Client: Which surface of the target does this nanobody cover? The target is an anti-sigma factor antagonist from Rhodocyclales.

Target sequence: MSLDIARDDGQIRVRFSDELNIYTAAAVKDALLALPADGTPCRLDLGDVIEIDCAGLQVVLAALRSLPASTLEACSTPVRDCFALCGLDALLPAAPTSSGAQ

Starting nanobody: QVQLVESGGGLVQPGRSLRLSCAASGYTYNIGYMAWYRQAPGKQRELVASINILLAAYYADSVKGRFTISRDNGKNTVYLQMNSLKPEDTAVYYCNVNGDDYWGQGTQVTVSS

Modelled complex:
Amino acid sequence: MSLDIARDDGQIRVRFSDELNIYTAAAVKDALLALPADGTPCRLDLGDVIEIDCAGLQVVLAALRSLPASTLEACSTPVRDCFALCGLDALLPAAPTSSGAQ
Amino acid sequence: QVQLVESGGGLVQPGRSLRLSCAASGYTYNIGYMAWYRQAPGKQRELVASINILLAAYYADSVKGRFTISRDNGKNTVYLQMNSLKPEDTAVYYCNVNGDDYWGQGTQVTVSS
Repeated sequence: MSLDIARDDGQIRVRFSDELNIYTAAAVKDALLALPADGTPCRLDLGDVIEIDCAGLQVVLAALRSLPASTLEACSTPVRDCFALCGLDALLPAAPTSSGAQ
Repeated sequence: QVQLVESGGGLVQPGRSLRLSCAASGYTYNIGYMAWYRQAPGKQRELVASINILLAAYYADSVKGRFTISRDNGKNTVYLQMNSLKPEDTAVYYCNVNGDDYWGQGTQVTVSS
């Protein structure tokens, strides 16, 4: 599991890679809880997540609940399928296109 | 084309209330993050309140307990209920979507006796 956190133009970008599951969830949660909850925009990029389970989903939801300026910027197919299975489709961003964040 | 239209500002006496609205058009999906900023003359634009898709809300210390942010996810519209207004709340208020560097005209709020 790779977690890349960058600060750019007064925003925080968090890129998740590889597995977001029961084995990685605690470390990812700890890293996200260290982020400021001070209204700084925080974009959560799940576009490179190849596997997610219930523990991983709970971490994403906890992040959205605790970081009021957070958004889901991108979601990979496994992530989108997990949200859909759990009835949370309304939280998903638009399907990815060739253009990144602008 | 994306468009942000703020409304609801005005001139009011201290202690009164105003409700601001911002409609975000040109989006074809739910907006994850909406916020209100304000800018007084000669000051930097500052975050007033934010709300995300799960309705988690943040408030600047200067407005906690007086202002309430809300949103209608079906309409991509964010609101700011401003109670117990003070002269220090005088500013142009802007809404913002997803932290983008795109700003509309804003709506003027003036609190004066």

Consultant: It covers a patch of loops and adjoining strand and helix residues, including the target's Pro68, Thr71 and Leu91. Numbering is sequential along each chain, with no antibody scheme. However believable, all structures and binding effects here are computed, not measured. Each trial alters the best design so far, the template.

Client: The binder's Tyr33 touches the target's Ala69 and Thr71, while Tyr58 covers Asp38, Gly39 and Pro68. Does Y33F with Y58V improve binding, or is it a liability?

Consultant: It improves predicted binding and becomes the template. Phe33 adds the target's Pro41 and Ser70, Val58 releases Gly39, and binder Ser50 gains a hydrogen bond to Pro68's backbone. Smaller side chains may allow closer seating, though neither change is isolated.

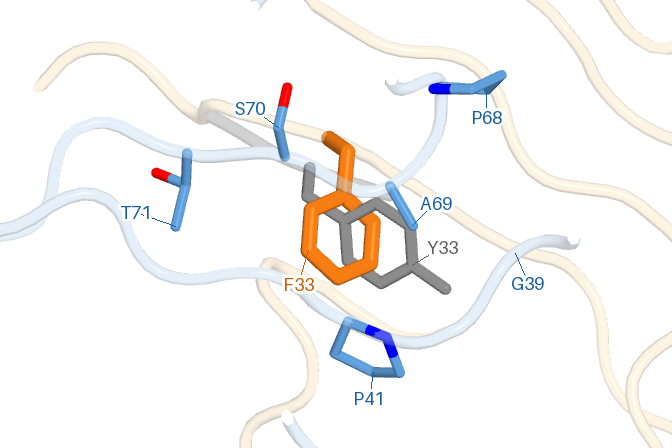
Y33F near target Pro41 and Ala69 to Thr71, with the old side chain gray, the new orange and target residues blue. Throughout, dashed lines are the polar contacts of just the one model drawn; a bond that most other predictions lack is treated as absent in the text.

Client: Binder Tyr29 touches target Ala94, Phe33 has those contacts, and Gly99's backbone hydrogen-bonds to target Gln11. With Y29F, F33Q and G99T, would binding get stronger?

Consultant: No, it is predicted to weaken greatly. Phe29 keeps Ala94, but Gln33 loses Pro41 and Ser70. Thr99 trades Gln11 for packing against Pro41 and a hydrogen bond to target Arg43. The lost aromatic packing may outweigh those gains.

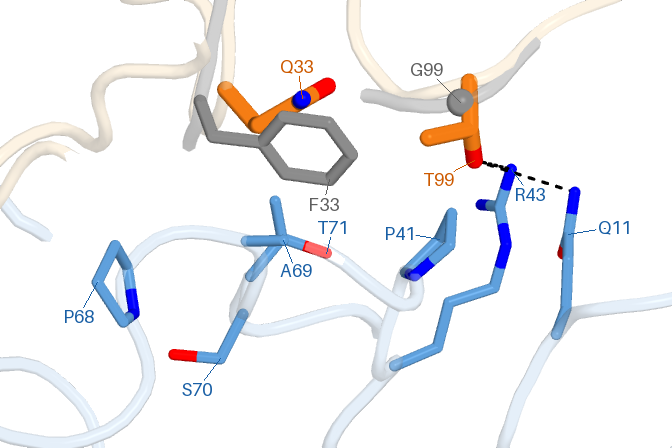
F33Q and G99T near target Gln11, Pro41, Arg43 and Thr71.

Client: Binder Leu54 rests against target Leu64 and Leu91. Does L54Y, with F33R replacing the ring beside Pro41, leave binding intact?

Consultant: No, it severely impairs predicted binding. No reliable pose emerges, so contacts cannot explain why.

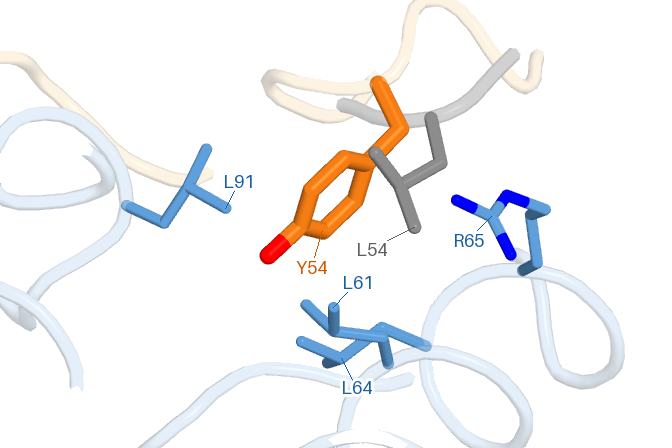
L54Y near target Leu64, Arg65 and Leu91.

Client: Binder Ala56 touches target Arg65 and Pro68. Is A56D an improvement or a liability?

Consultant: A large predicted liability, with no dependable pose. Despite the nearby arginine, there may be too little room or water for a carboxylate.

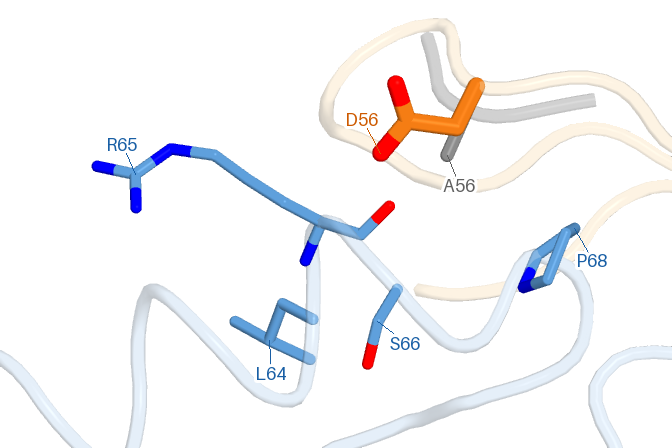
A56D overlaid on the template's pose, near target Arg65 and Pro68.

Client: Binder Phe33 spans target Pro41 and Ala69 to Thr71, and Val58 meets Asp38 and Pro68. Would F33Y with V58F strengthen binding?

Consultant: No, modelled binding weakens. Phe58 reaches Gly39, but Tyr33 loses Pro41 and Ser70, and Ser50's bond disappears. This resembles the starting arrangement, suggesting that the combined bulk hinders seating.

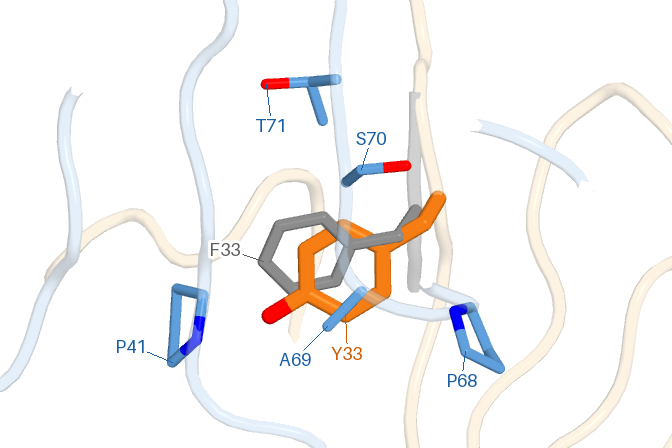
F33Y near target Pro41 and Pro68 to Thr71.

Client: In CDR2, Ser50 bonds to target Pro68, Ala57 grazes it, and Val58 touches it and Asp38. Do S50D, A57P and V58I leave binding intact?

Consultant: No, predicted binding suffers badly, and the placement is uncertain. Aspartate cannot donate serine's hydrogen bond and proline restricts the backbone; either might contribute.

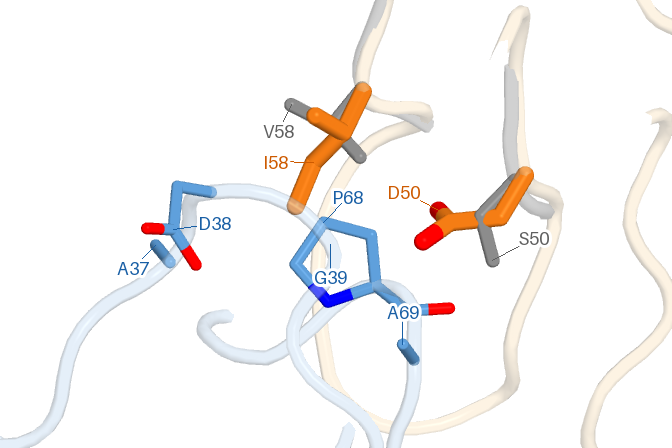
V58I and S50D overlaid on the template's pose, near target Asp38 and Pro68.

Client: Binder Ala56 lies against Arg65 and Pro68, and Gly99 bonds to Gln11. Do A56V and G99Q help or hurt?

Consultant: They hurt predicted binding greatly, leaving no trustworthy pose. Both enlarge small residues, so crowding is possible.

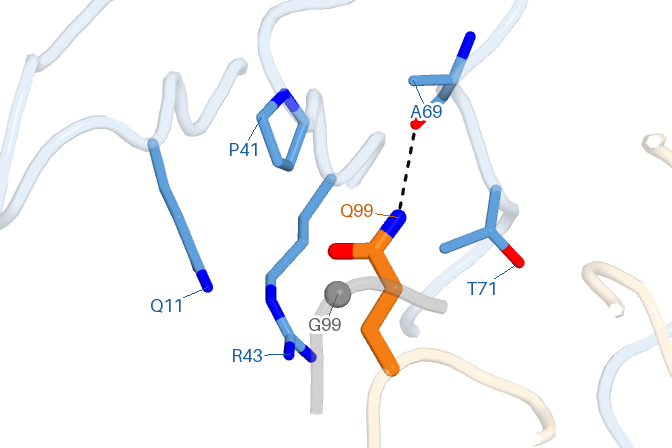
G99Q near target Gln11, Pro41 and Arg43.

Client: Gly32 in CDR1 only brushes target Ser70 and Thr71. If the binder carried G32Y, would binding get stronger?

Consultant: Yes, it is predicted to, and this becomes the template. Tyr32 lies against target Thr71 and Leu72 and hydrogen-bonds to Leu91's backbone. Binder Leu54 gains Arg65. Filling unused space apparently outweighs losing Tyr29's contact with Ala94, Ser50's bond, and binder Asn52's bond to target Leu67.

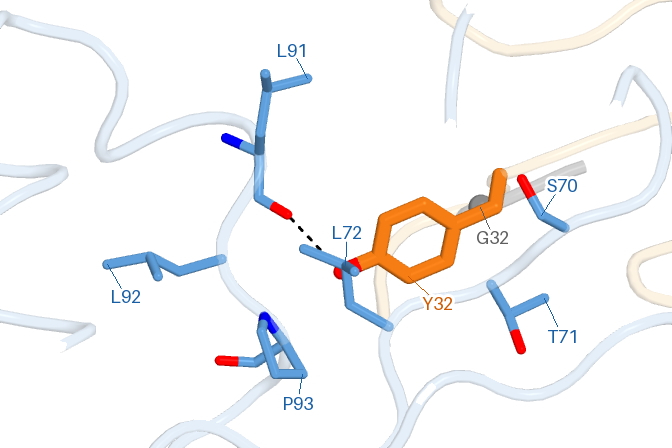
G32Y near target Thr71, Leu72 and Leu91.

Client: Asn98 in CDR3 touches target Thr71. Does N98Q leave binding intact?

Consultant: No, it impairs computed binding. Gln98 keeps Thr71, but binder Asp100 loses its salt bridge to target Arg43, perhaps because the longer side chain shifts the loop.

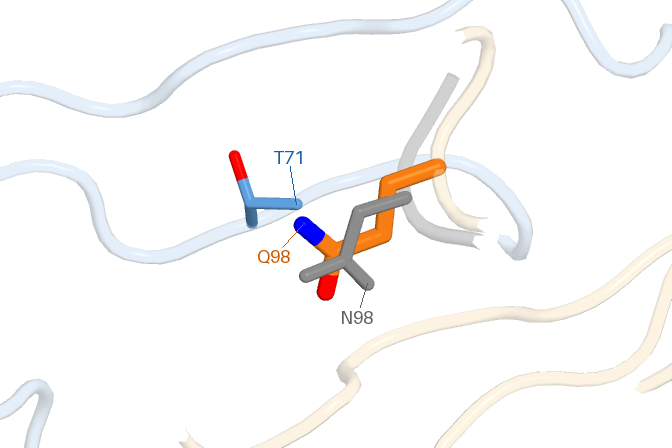
N98Q beside target Thr71.

Client: Binder Asn30 bonds to the backbone of target Ala90 and Leu92. Phe33 touches Pro41, Ala69 and Thr71, and Val58 touches Asp38 and Pro68. Are N30P, F33Y and V58Y a gain or a liability?

Consultant: A major predicted liability. Pro30 swaps those bonds for packing against target Leu92 and Pro93, Tyr33 trades Pro41 for Ser70, and the salt bridge goes. Tyr58 adds Gly39 and Tyr32 bonds to Leu72's backbone, apparently too little compensation.

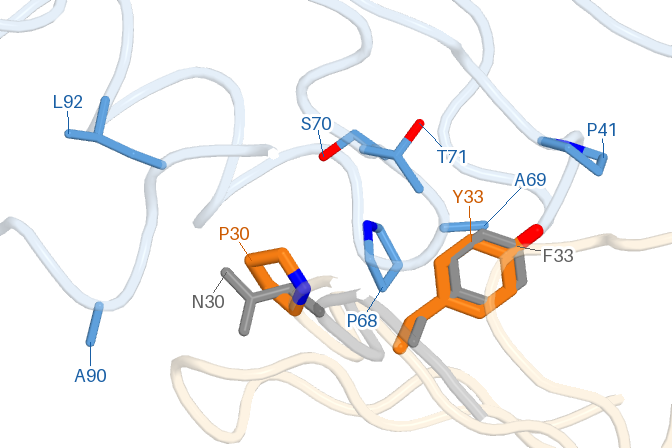
F33Y and N30P near target Pro41, Thr71, Ala90 and Leu92.

Client: Binder Asn52 bonds to Leu64's backbone and touches Pro68, Leu54 meets Leu64 and Arg65, and Phe33 sits as before. Would F33Y, N52S and L54N strengthen binding?

Consultant: No, expect much weaker binding. No pose is convincing, but shortening a hydrogen-bond donor and making a hydrophobic contact polar could both loosen CDR2.

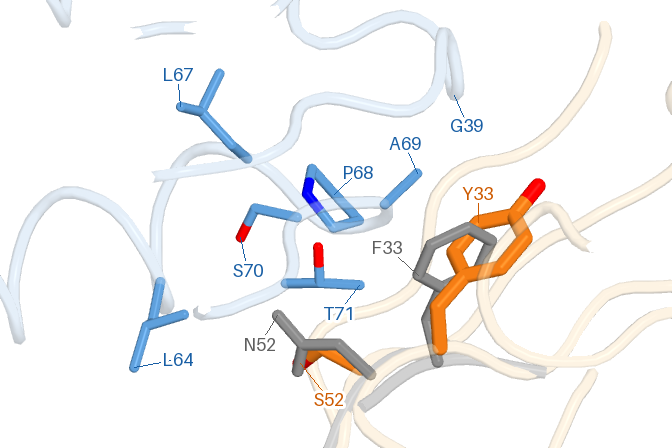
F33Y and N52S overlaid on the template's pose, near target Leu64, Pro68 and Thr71.

Client: Binder Asn30 bonds to Ala90 and Leu92, Leu54 meets Leu64 and Arg65, and Asp100 pairs with Arg43. Do N30L, L54F and D100E leave binding intact?

Consultant: Yes, and predicted binding improves, making this the template. Leu30 and Phe54 both reach Leu91, which binder Ile53 releases. Ser50 bonds to Pro68 again, and Asn52 adds bonds to the Arg65 and Leu67 backbone. Glu100 scarcely reaches Arg43, so packing and hydrogen bonds probably offset the salt bridge.

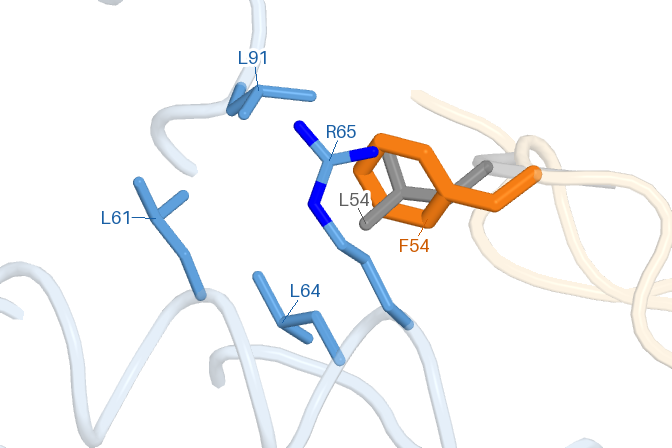
L54F near target Leu64, Arg65 and Leu91.

Client: Binder Phe54 covers Leu64, Arg65 and Leu91. Does F54L alone help or hurt?

Consultant: It hurts modelled binding. Leu54 keeps only Leu64, and although Ile53 regains Leu91, the bonds that Ser50 and Asn52 just gained vanish. The ring seems to seat the whole loop.

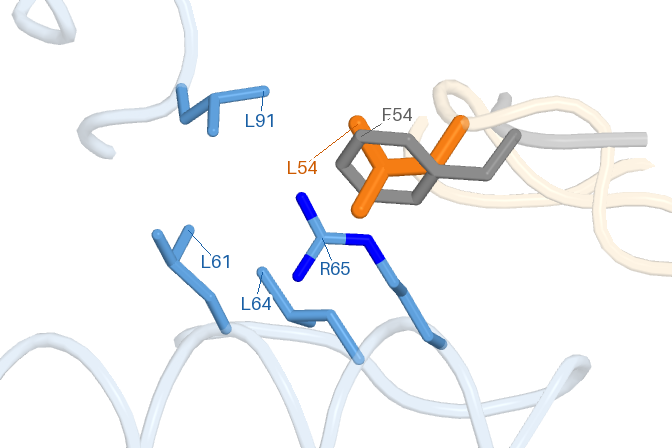
F54L near target Leu64, Arg65 and Leu91.

Client: Binder Phe33 covers Pro41 and Ala69 to Thr71, Val58 meets Asp38 and Pro68, and Glu100 grazes Arg43. Would F33M, V58F and E100Q make binding stronger?

Consultant: No, far weaker in the prediction. Met33 keeps only Ala69, Phe58 adds Gly39, and Gln100 has no lasting partner. The same Ser50 and Asn52 bonds disappear, suggesting poorer seating across both CDR1 and CDR2.

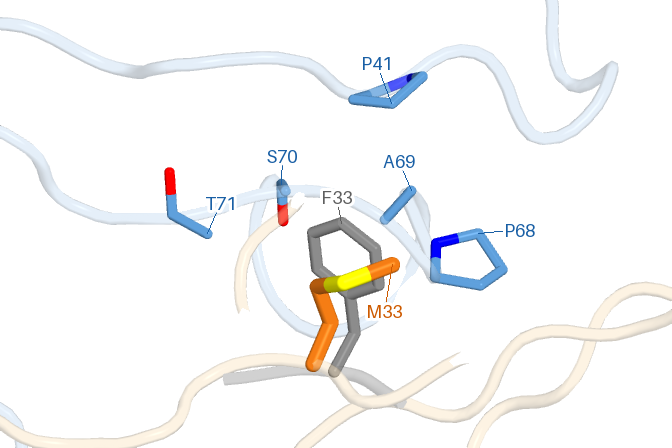
F33M near target Pro41 and Pro68 to Thr71.

Client: Binder Tyr32 touches Thr71 and Leu72 and bonds to Leu91. Does Y32T leave binding intact?

Consultant: No, predicted binding drops sharply, with no reliable pose. Threonine is probably too short to replace tyrosine's contacts.

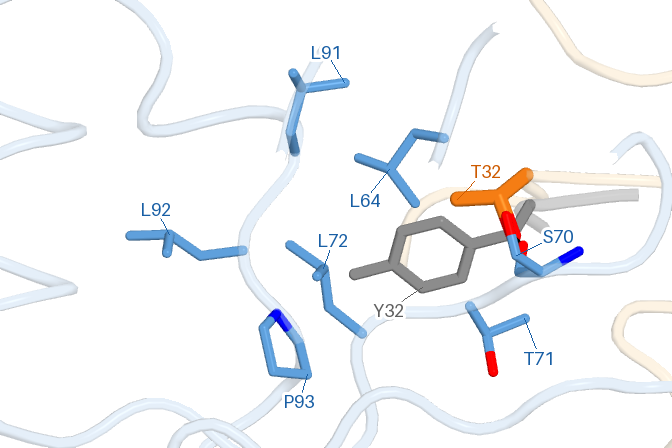
Y32T near target Thr71, Leu72 and Leu91.

Client: Binder Leu30 touches Leu91, Ala57 brushes Pro68, and Val58 meets Asp38 and Pro68. Do L30N, A57I and V58F improve binding, or are they a liability?

Consultant: A predicted liability. Asn30 recovers its Ala90 and Leu92 bonds, Ile57 still only brushes Pro68, Ala56 settles against it, and Phe58 adds Gly39. However, Ser50's bond and Asn52's bond to Arg65 go, perhaps because the bulkier Phe58 displaces CDR2.

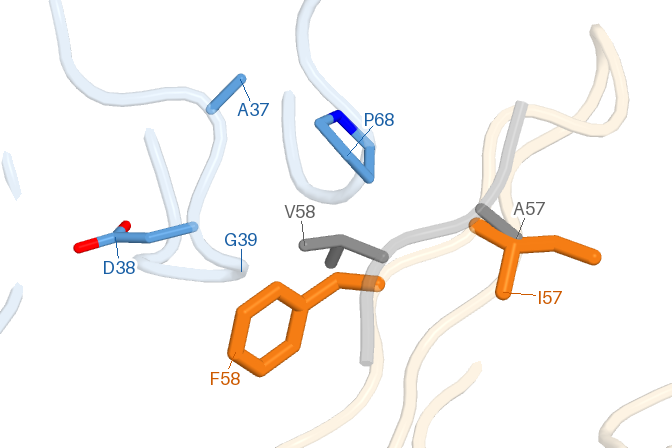
V58F and A57I near target Asp38, Gly39 and Pro68.

Client: Which design is best overall?

Consultant: The one carrying N30L, G32Y, Y33F, L54F, Y58V and D100E. Its predicted binding is far better than the start's, and its interface is modelled with confidence.

Final sequence: QVQLVESGGGLVQPGRSLRLSCAASGYTYLIYFMAWYRQAPGKQRELVASINIFLAAVYADSVKGRFTISRDNGKNTVYLQMNSLKPEDTAVYYCNVNGEDYWGQGTQVTVSS

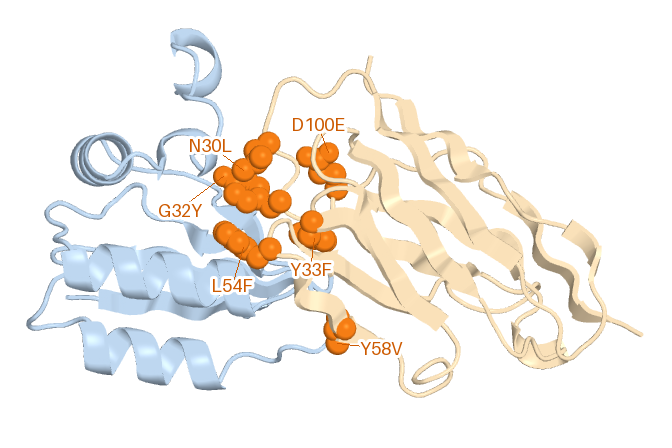
The final complex, with the target pale blue, the binder pale orange and side chains that differ from the start as orange spheres.

Client: What does this target want from a binder?

Consultant: The predictions favor aromatic packing alongside hydrogen bonds to the target's backbone. Single changes support binder Tyr32, against Thr71, Leu72 and Leu91, and Phe54, against Leu64, Arg65 and Leu91. Binder Phe33 by Pro41, compact Val58 by Pro68 and hydrophobic Leu30 by Leu91 also look suitable, though their evidence comes from combined changes.

They also favor keeping the binder's Ser50 and Asn52 as hydrogen-bond partners, Ala56 and Gly99 small, and Asn98 rather than glutamine. They argue against aspartate at 56, threonine at 32 and leucine at 54 and, less certainly, against a ring at 58 or replacing Phe33.